# Shaping a Minibinder Against a BrnT Family Toxin

The starting design was a 69-residue helical minibinder that laid its second and third helices against a bacterial BrnT family toxin.

Target sequence: MNFEGFEWDNGNKEKNLIKHDVTRDEVEEVFYNKVKYRRANNSRYHLFGQTAAGRCLFVVFEFKSTLVRVISARDMTQKERRYYDQK

Starting binder: MLEVYAEVIERLSKSKNPRIRKLAKYAYIFLRFTKFLVEAGDYKNAKKVLKVVKMLLDEALKIEDELNQ

Helix 2 supplied most of the interface. Its Tyr26 lay along the target's N-terminal loop, while Phe30, Phe33 and Phe36 covered strands bearing target Tyr37, Tyr45, Phe61 and Phe63. From a binder loop, Asp42 formed a salt bridge with target Arg39, and helix 3 met target Phe3, Phe63 and Thr66. All structures and binding outcomes here are computed estimates, not measurements.

## The target's aromatic strands

The modeled complex suggested that Val49Trp, in helix 3, loosened binding relative to the starting design. Tryptophan kept valine's contact with target Phe63 and added Thr66, but binder Tyr26, Phe30 and Leu37 lost contacts. The bulky ring may have disturbed the seating of helix 2.

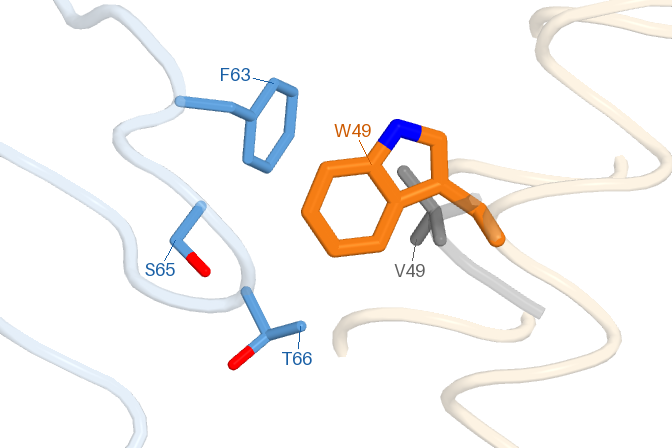
Val49Trp near target Phe63, Ser65 and Thr66, with the old side chain gray, the new one orange and target residues blue. In every panel, a dashed line is a polar contact in that particular model; the text follows the consensus of the predictions, so the two can differ.

The Lys22Arg and Phe33Ile variant was predicted to bind worse than the starting design. Arg22 did not maintain lysine's salt bridge to target Glu4. Ile33 kept target Tyr37 and Phe63 and gained Phe31, but no longer reached Tyr45 or Phe61. Either helix 2 substitution could have been responsible.

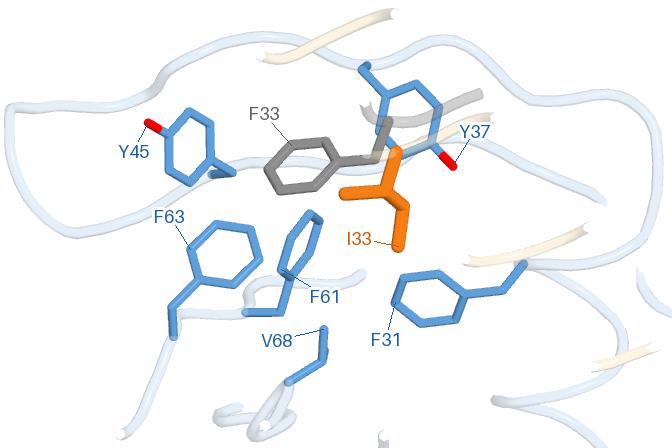
Phe33Ile among target Phe31, Tyr37, Tyr45, Phe61 and Phe63.

The Phe36Leu variant performed far worse in the predictions than the starting design. Phenylalanine had covered target Tyr37, Arg38, Arg39 and Tyr45; with leucine, the binder could not be placed reliably. This patch probably favors a broad, flat ring.

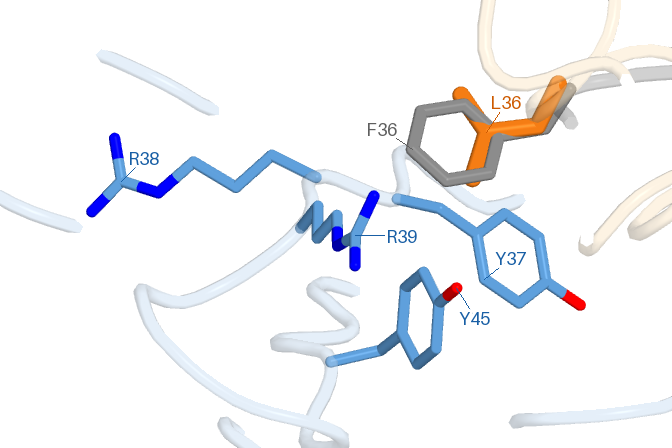
Phe36Leu beside target Tyr37, Arg38, Arg39 and Tyr45.

## The target's helix and N-terminal loop

Following Lys25Gln, in helix 2, the binder was expected to hold the target more tightly, and this variant became the best design so far. Both side chains rested against target Tyr32. The substitution removed a positive charge, but the contacts did not explain the gain.

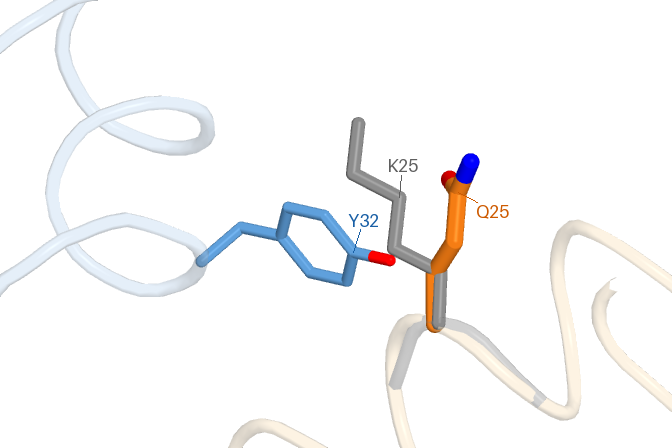
Lys25Gln beside target Tyr32.

Adding Leu56Tyr, in helix 3, gave better computed binding than the best design so far, and it was kept. Leucine had touched target Phe3. Tyrosine preserved that contact and also reached target Gly5 and Thr66, hydrogen-bonding to their backbones. A ring tipped with a hydroxyl seemed well suited to bridging these two loops.

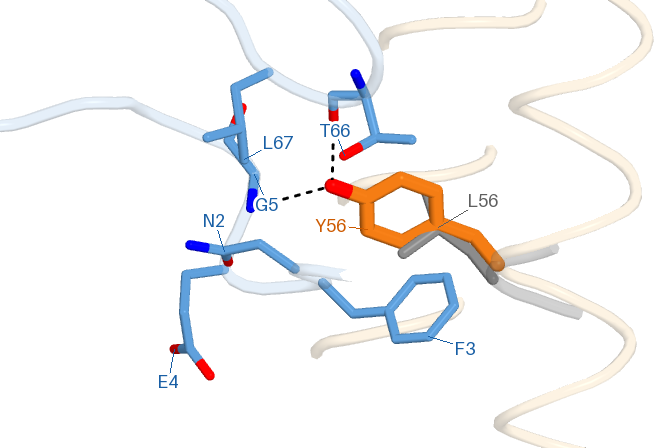
Leu56Tyr near target Phe3, Gly5 and Thr66.

Checked in silico, Tyr26Asn with Met55Trp looked like a large step down from the best design so far. Tyr26 had lain over target Glu4, Gly5 and Phe6 and bonded to the Glu4 backbone, whereas asparagine touched only target Tyr32. Trp55, like methionine, met target Met1, and binder Arg19 lost its salt bridge to target Glu4. Withdrawal from the loop may have mattered, though neither substitution was tested alone.

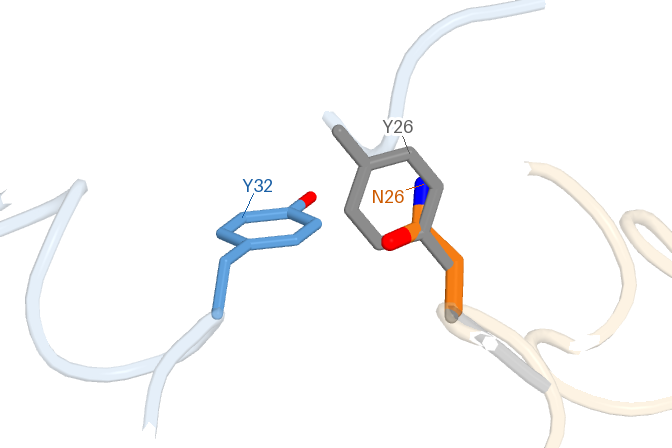
Tyr26Asn near target Tyr32, with the old binder laid onto the new pose.

## The surface around target Tyr37 and Arg39

Modeling suggested that Phe33Leu with Asp42Glu weakened binding relative to the best design so far. Leu33 retained target Tyr37 and Phe61 but lost Tyr45 and Phe63. Glu42 preserved the salt bridge to target Arg39 and added a hydrogen bond to Tyr45. The lost aromatic packing plausibly outweighed that addition, although the effects could not be separated.

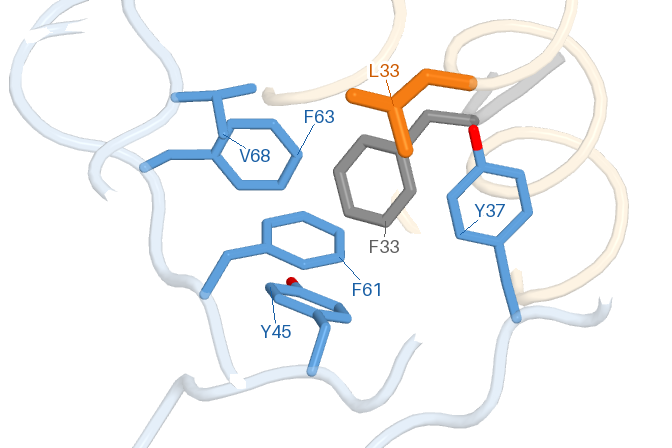
Phe33Leu among target Tyr37, Tyr45, Phe61 and Phe63.

Relative to the best design so far, Arg32Lys with Phe36Trp was predicted to bind better, and both were carried forward. Lys32 gave up arginine's packing against target Tyr32 and Val35 but kept its hydrogen bonds to the backbone of Phe31, Tyr32 and Asn33. Trp36 covered target Tyr37, Arg38 and Tyr45 and regained Arg39, which Phe36 had ceased to touch. The larger ring offered a plausible explanation, but the gain belonged to the pair.

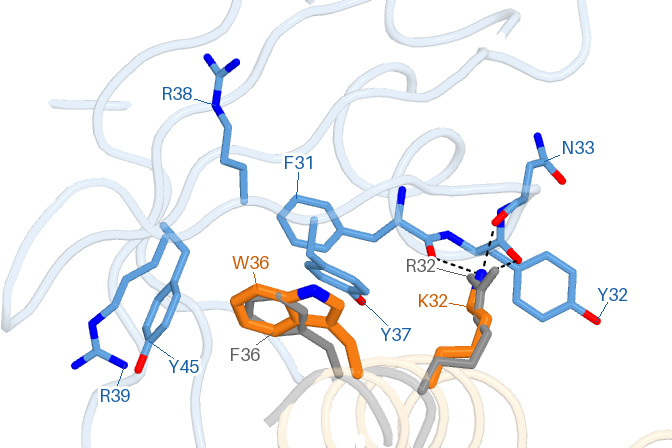
Arg32Lys and Phe36Trp with target Phe31, Tyr32, Asn33, Tyr37, Arg38, Arg39 and Tyr45.

## Between target Gly5 and the strands

The Tyr26Lys and Tyr56Ile variant performed far worse in the model than the best design so far. Both tyrosines had lain against the target's N-terminal loop and hydrogen-bonded to its backbone. No dependable binding arrangement emerged without them, so the new side chains' contacts could not be judged.

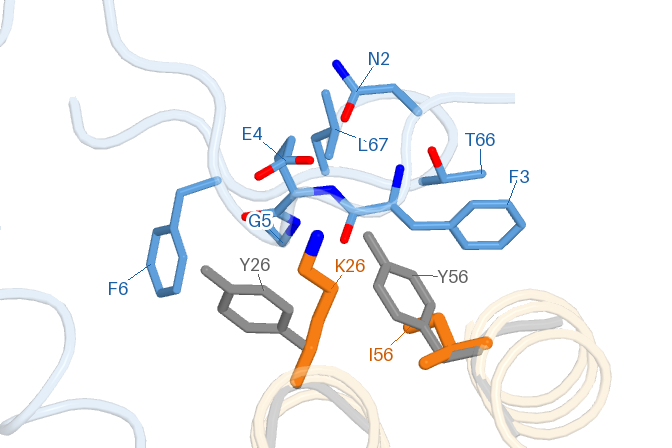
Tyr26Lys and Tyr56Ile near target Phe3, Glu4, Gly5, Phe6 and Thr66, with the variant laid onto the earlier design's pose.

After Phe33Ile and Tyr56Ile, binding was expected to be much weaker than in the best design so far. Ile33 again exchanged target Tyr45 and Phe61 for Phe31. Ile56, lacking a hydroxyl, touched only target Phe3 and lost the backbone bonds to Gly5 and Thr66. Both sites probably suffered from the shorter reach.

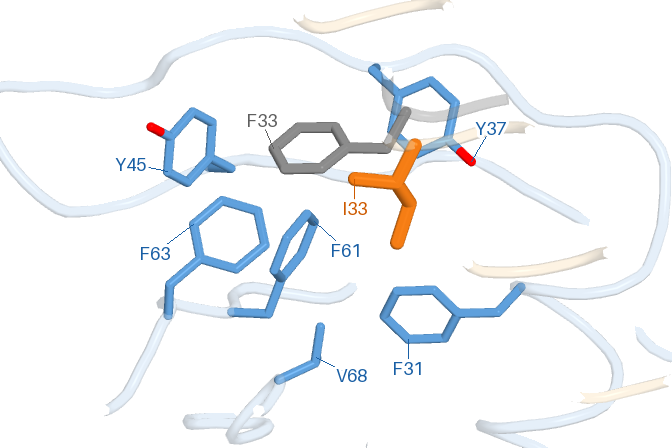
Phe33Ile with target Phe31, Tyr37, Tyr45, Phe61 and Phe63.

The Tyr26Ile form was computed to be roughly on a par with the best design so far, and was not adopted. Isoleucine touched only target Gly5, giving up tyrosine's hydrogen bonds to target Glu28 and the Glu4 backbone, while binder Tyr56 regained packing against target Thr66. Those bonds were apparently dispensable, a reason not to blame position 26 alone for the paired variants' losses.

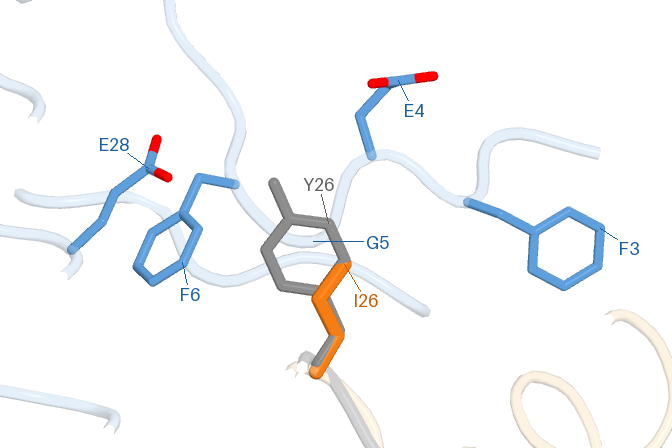
Tyr26Ile near target Glu4, Gly5, Phe6 and Glu28.

In silico, Phe30Thr looked like a severe downgrade from the best design so far. From the middle of helix 2, phenylalanine had spanned target Gly5, Phe63, Leu67 and Val68. With threonine, the binder's placement became uncertain, probably because a small polar side chain could not fill this hydrophobic site.

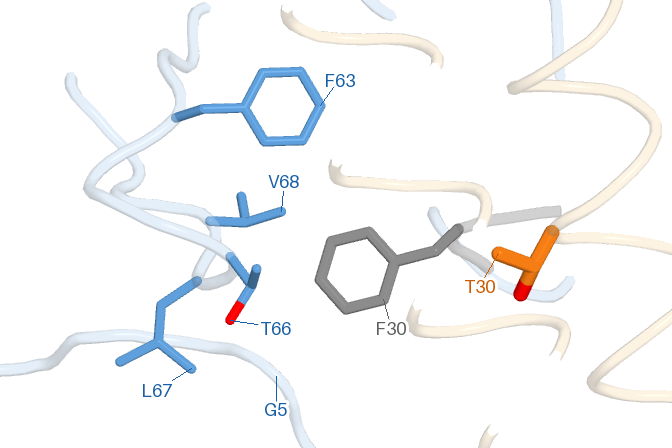
Phe30Thr among target Gly5, Phe63, Leu67 and Val68.

## Acidic residues around the interface

The modeled complex suggested that Asp65Glu left binding about level with the best design so far, and aspartate stayed. Neither side chain made lasting contact with the target from this position late in helix 3.

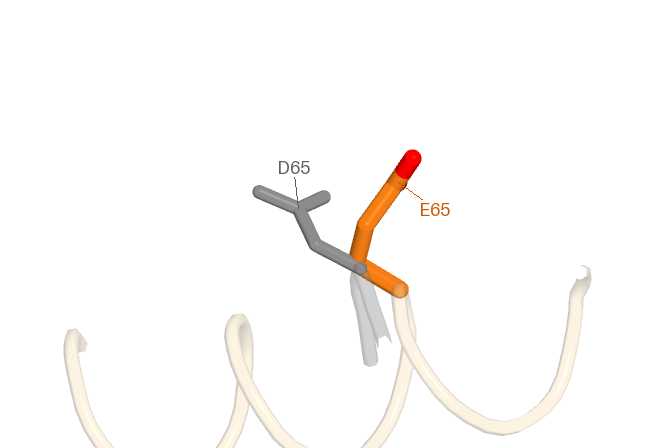
Asp65Glu, with no target residue close enough to be drawn.

Asp42Val was predicted to bind far worse than the best design so far. Aspartate had paired its negative charge with target Arg39, which the uncharged valine only grazed. A new hydrogen bond from binder Asn45 to target Tyr45 apparently could not replace the salt bridge.

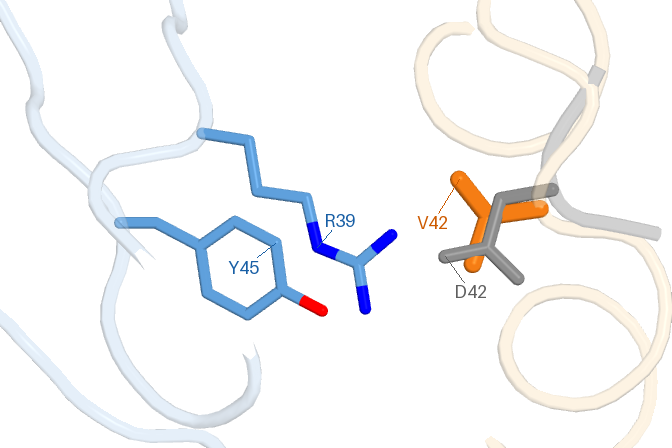
Asp42Val beside target Arg39 and Tyr45.

## Rings facing the N-terminal loop

The Tyr26Phe and Phe33Tyr variant fared far worse in the predictions than the best design so far, and yielded no trustworthy placement. Position 26 lost the hydroxyl suited to bonding with target Glu28, while position 33 gained one amid the target's aromatic residues. Since isoleucine had been tolerated at 26, a poorly accommodated hydroxyl at 33 was a plausible but unproven cause.

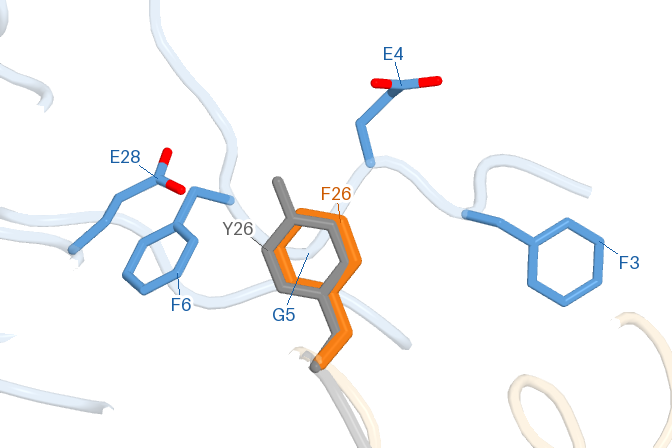
Tyr26Phe near target Glu4, Gly5, Phe6 and Glu28, with the variant laid onto the earlier design's pose.

Following Tyr56Trp, the binder was expected to bind far less tightly than the best design so far. Tryptophan still touched target Phe3 and Gly5 but lost the backbone hydrogen bonds to Gly5 and Thr66, and binder Tyr26 and Val52 also lost contacts. Alongside the leucine and isoleucine results, this suggested that the site favored tyrosine's shape and hydroxyl over hydrophobic bulk alone.

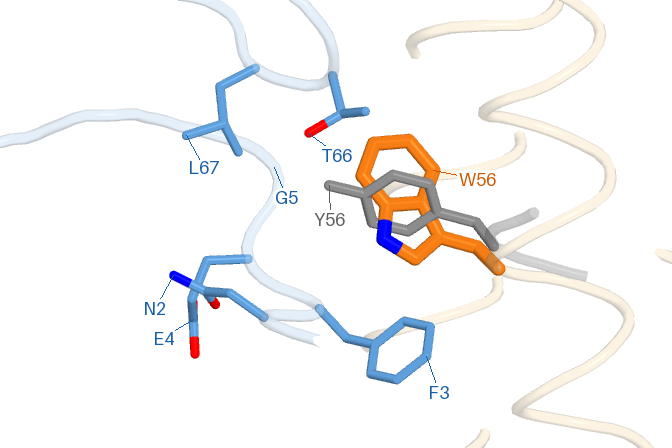
Tyr56Trp near target Phe3, Gly5 and Thr66.

## The interface as a whole

The best design overall carried Lys25Gln, Arg32Lys, Phe36Trp and Leu56Tyr. It was predicted to bind far better than the start, with a confidently modeled interface.

Final binder: MLEVYAEVIERLSKSKNPRIRKLAQYAYIFLKFTKWLVEAGDYKNAKKVLKVVKMYLDEALKIEDELNQ

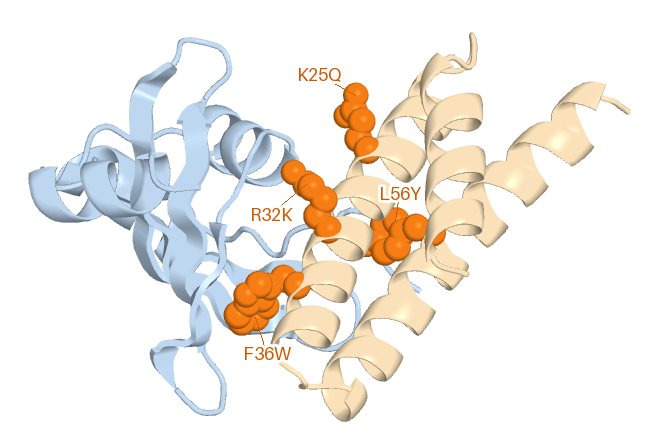
The final complex, with the target pale blue, the binder pale orange and side chains that differ from the start as orange spheres.

The predictions favored an aromatic face on helix 2 against the target's strands: phenylalanine at 30 and 33, and a large ring at 36, best as tryptophan together with Lys32. Around that face, they favored Tyr56 bonded to the backbone of target Gly5 and Thr66, an acidic residue at 42 opposite target Arg39, and glutamine over lysine at 25. Isoleucine was tolerated at 26, as was glutamate at 65.

They argued against shrinking the rings at 30 or 36, removing the charge at 42, or placing tryptophan at 49 or 56. Every variant replacing Phe33 also lost ground, although each carried a second substitution.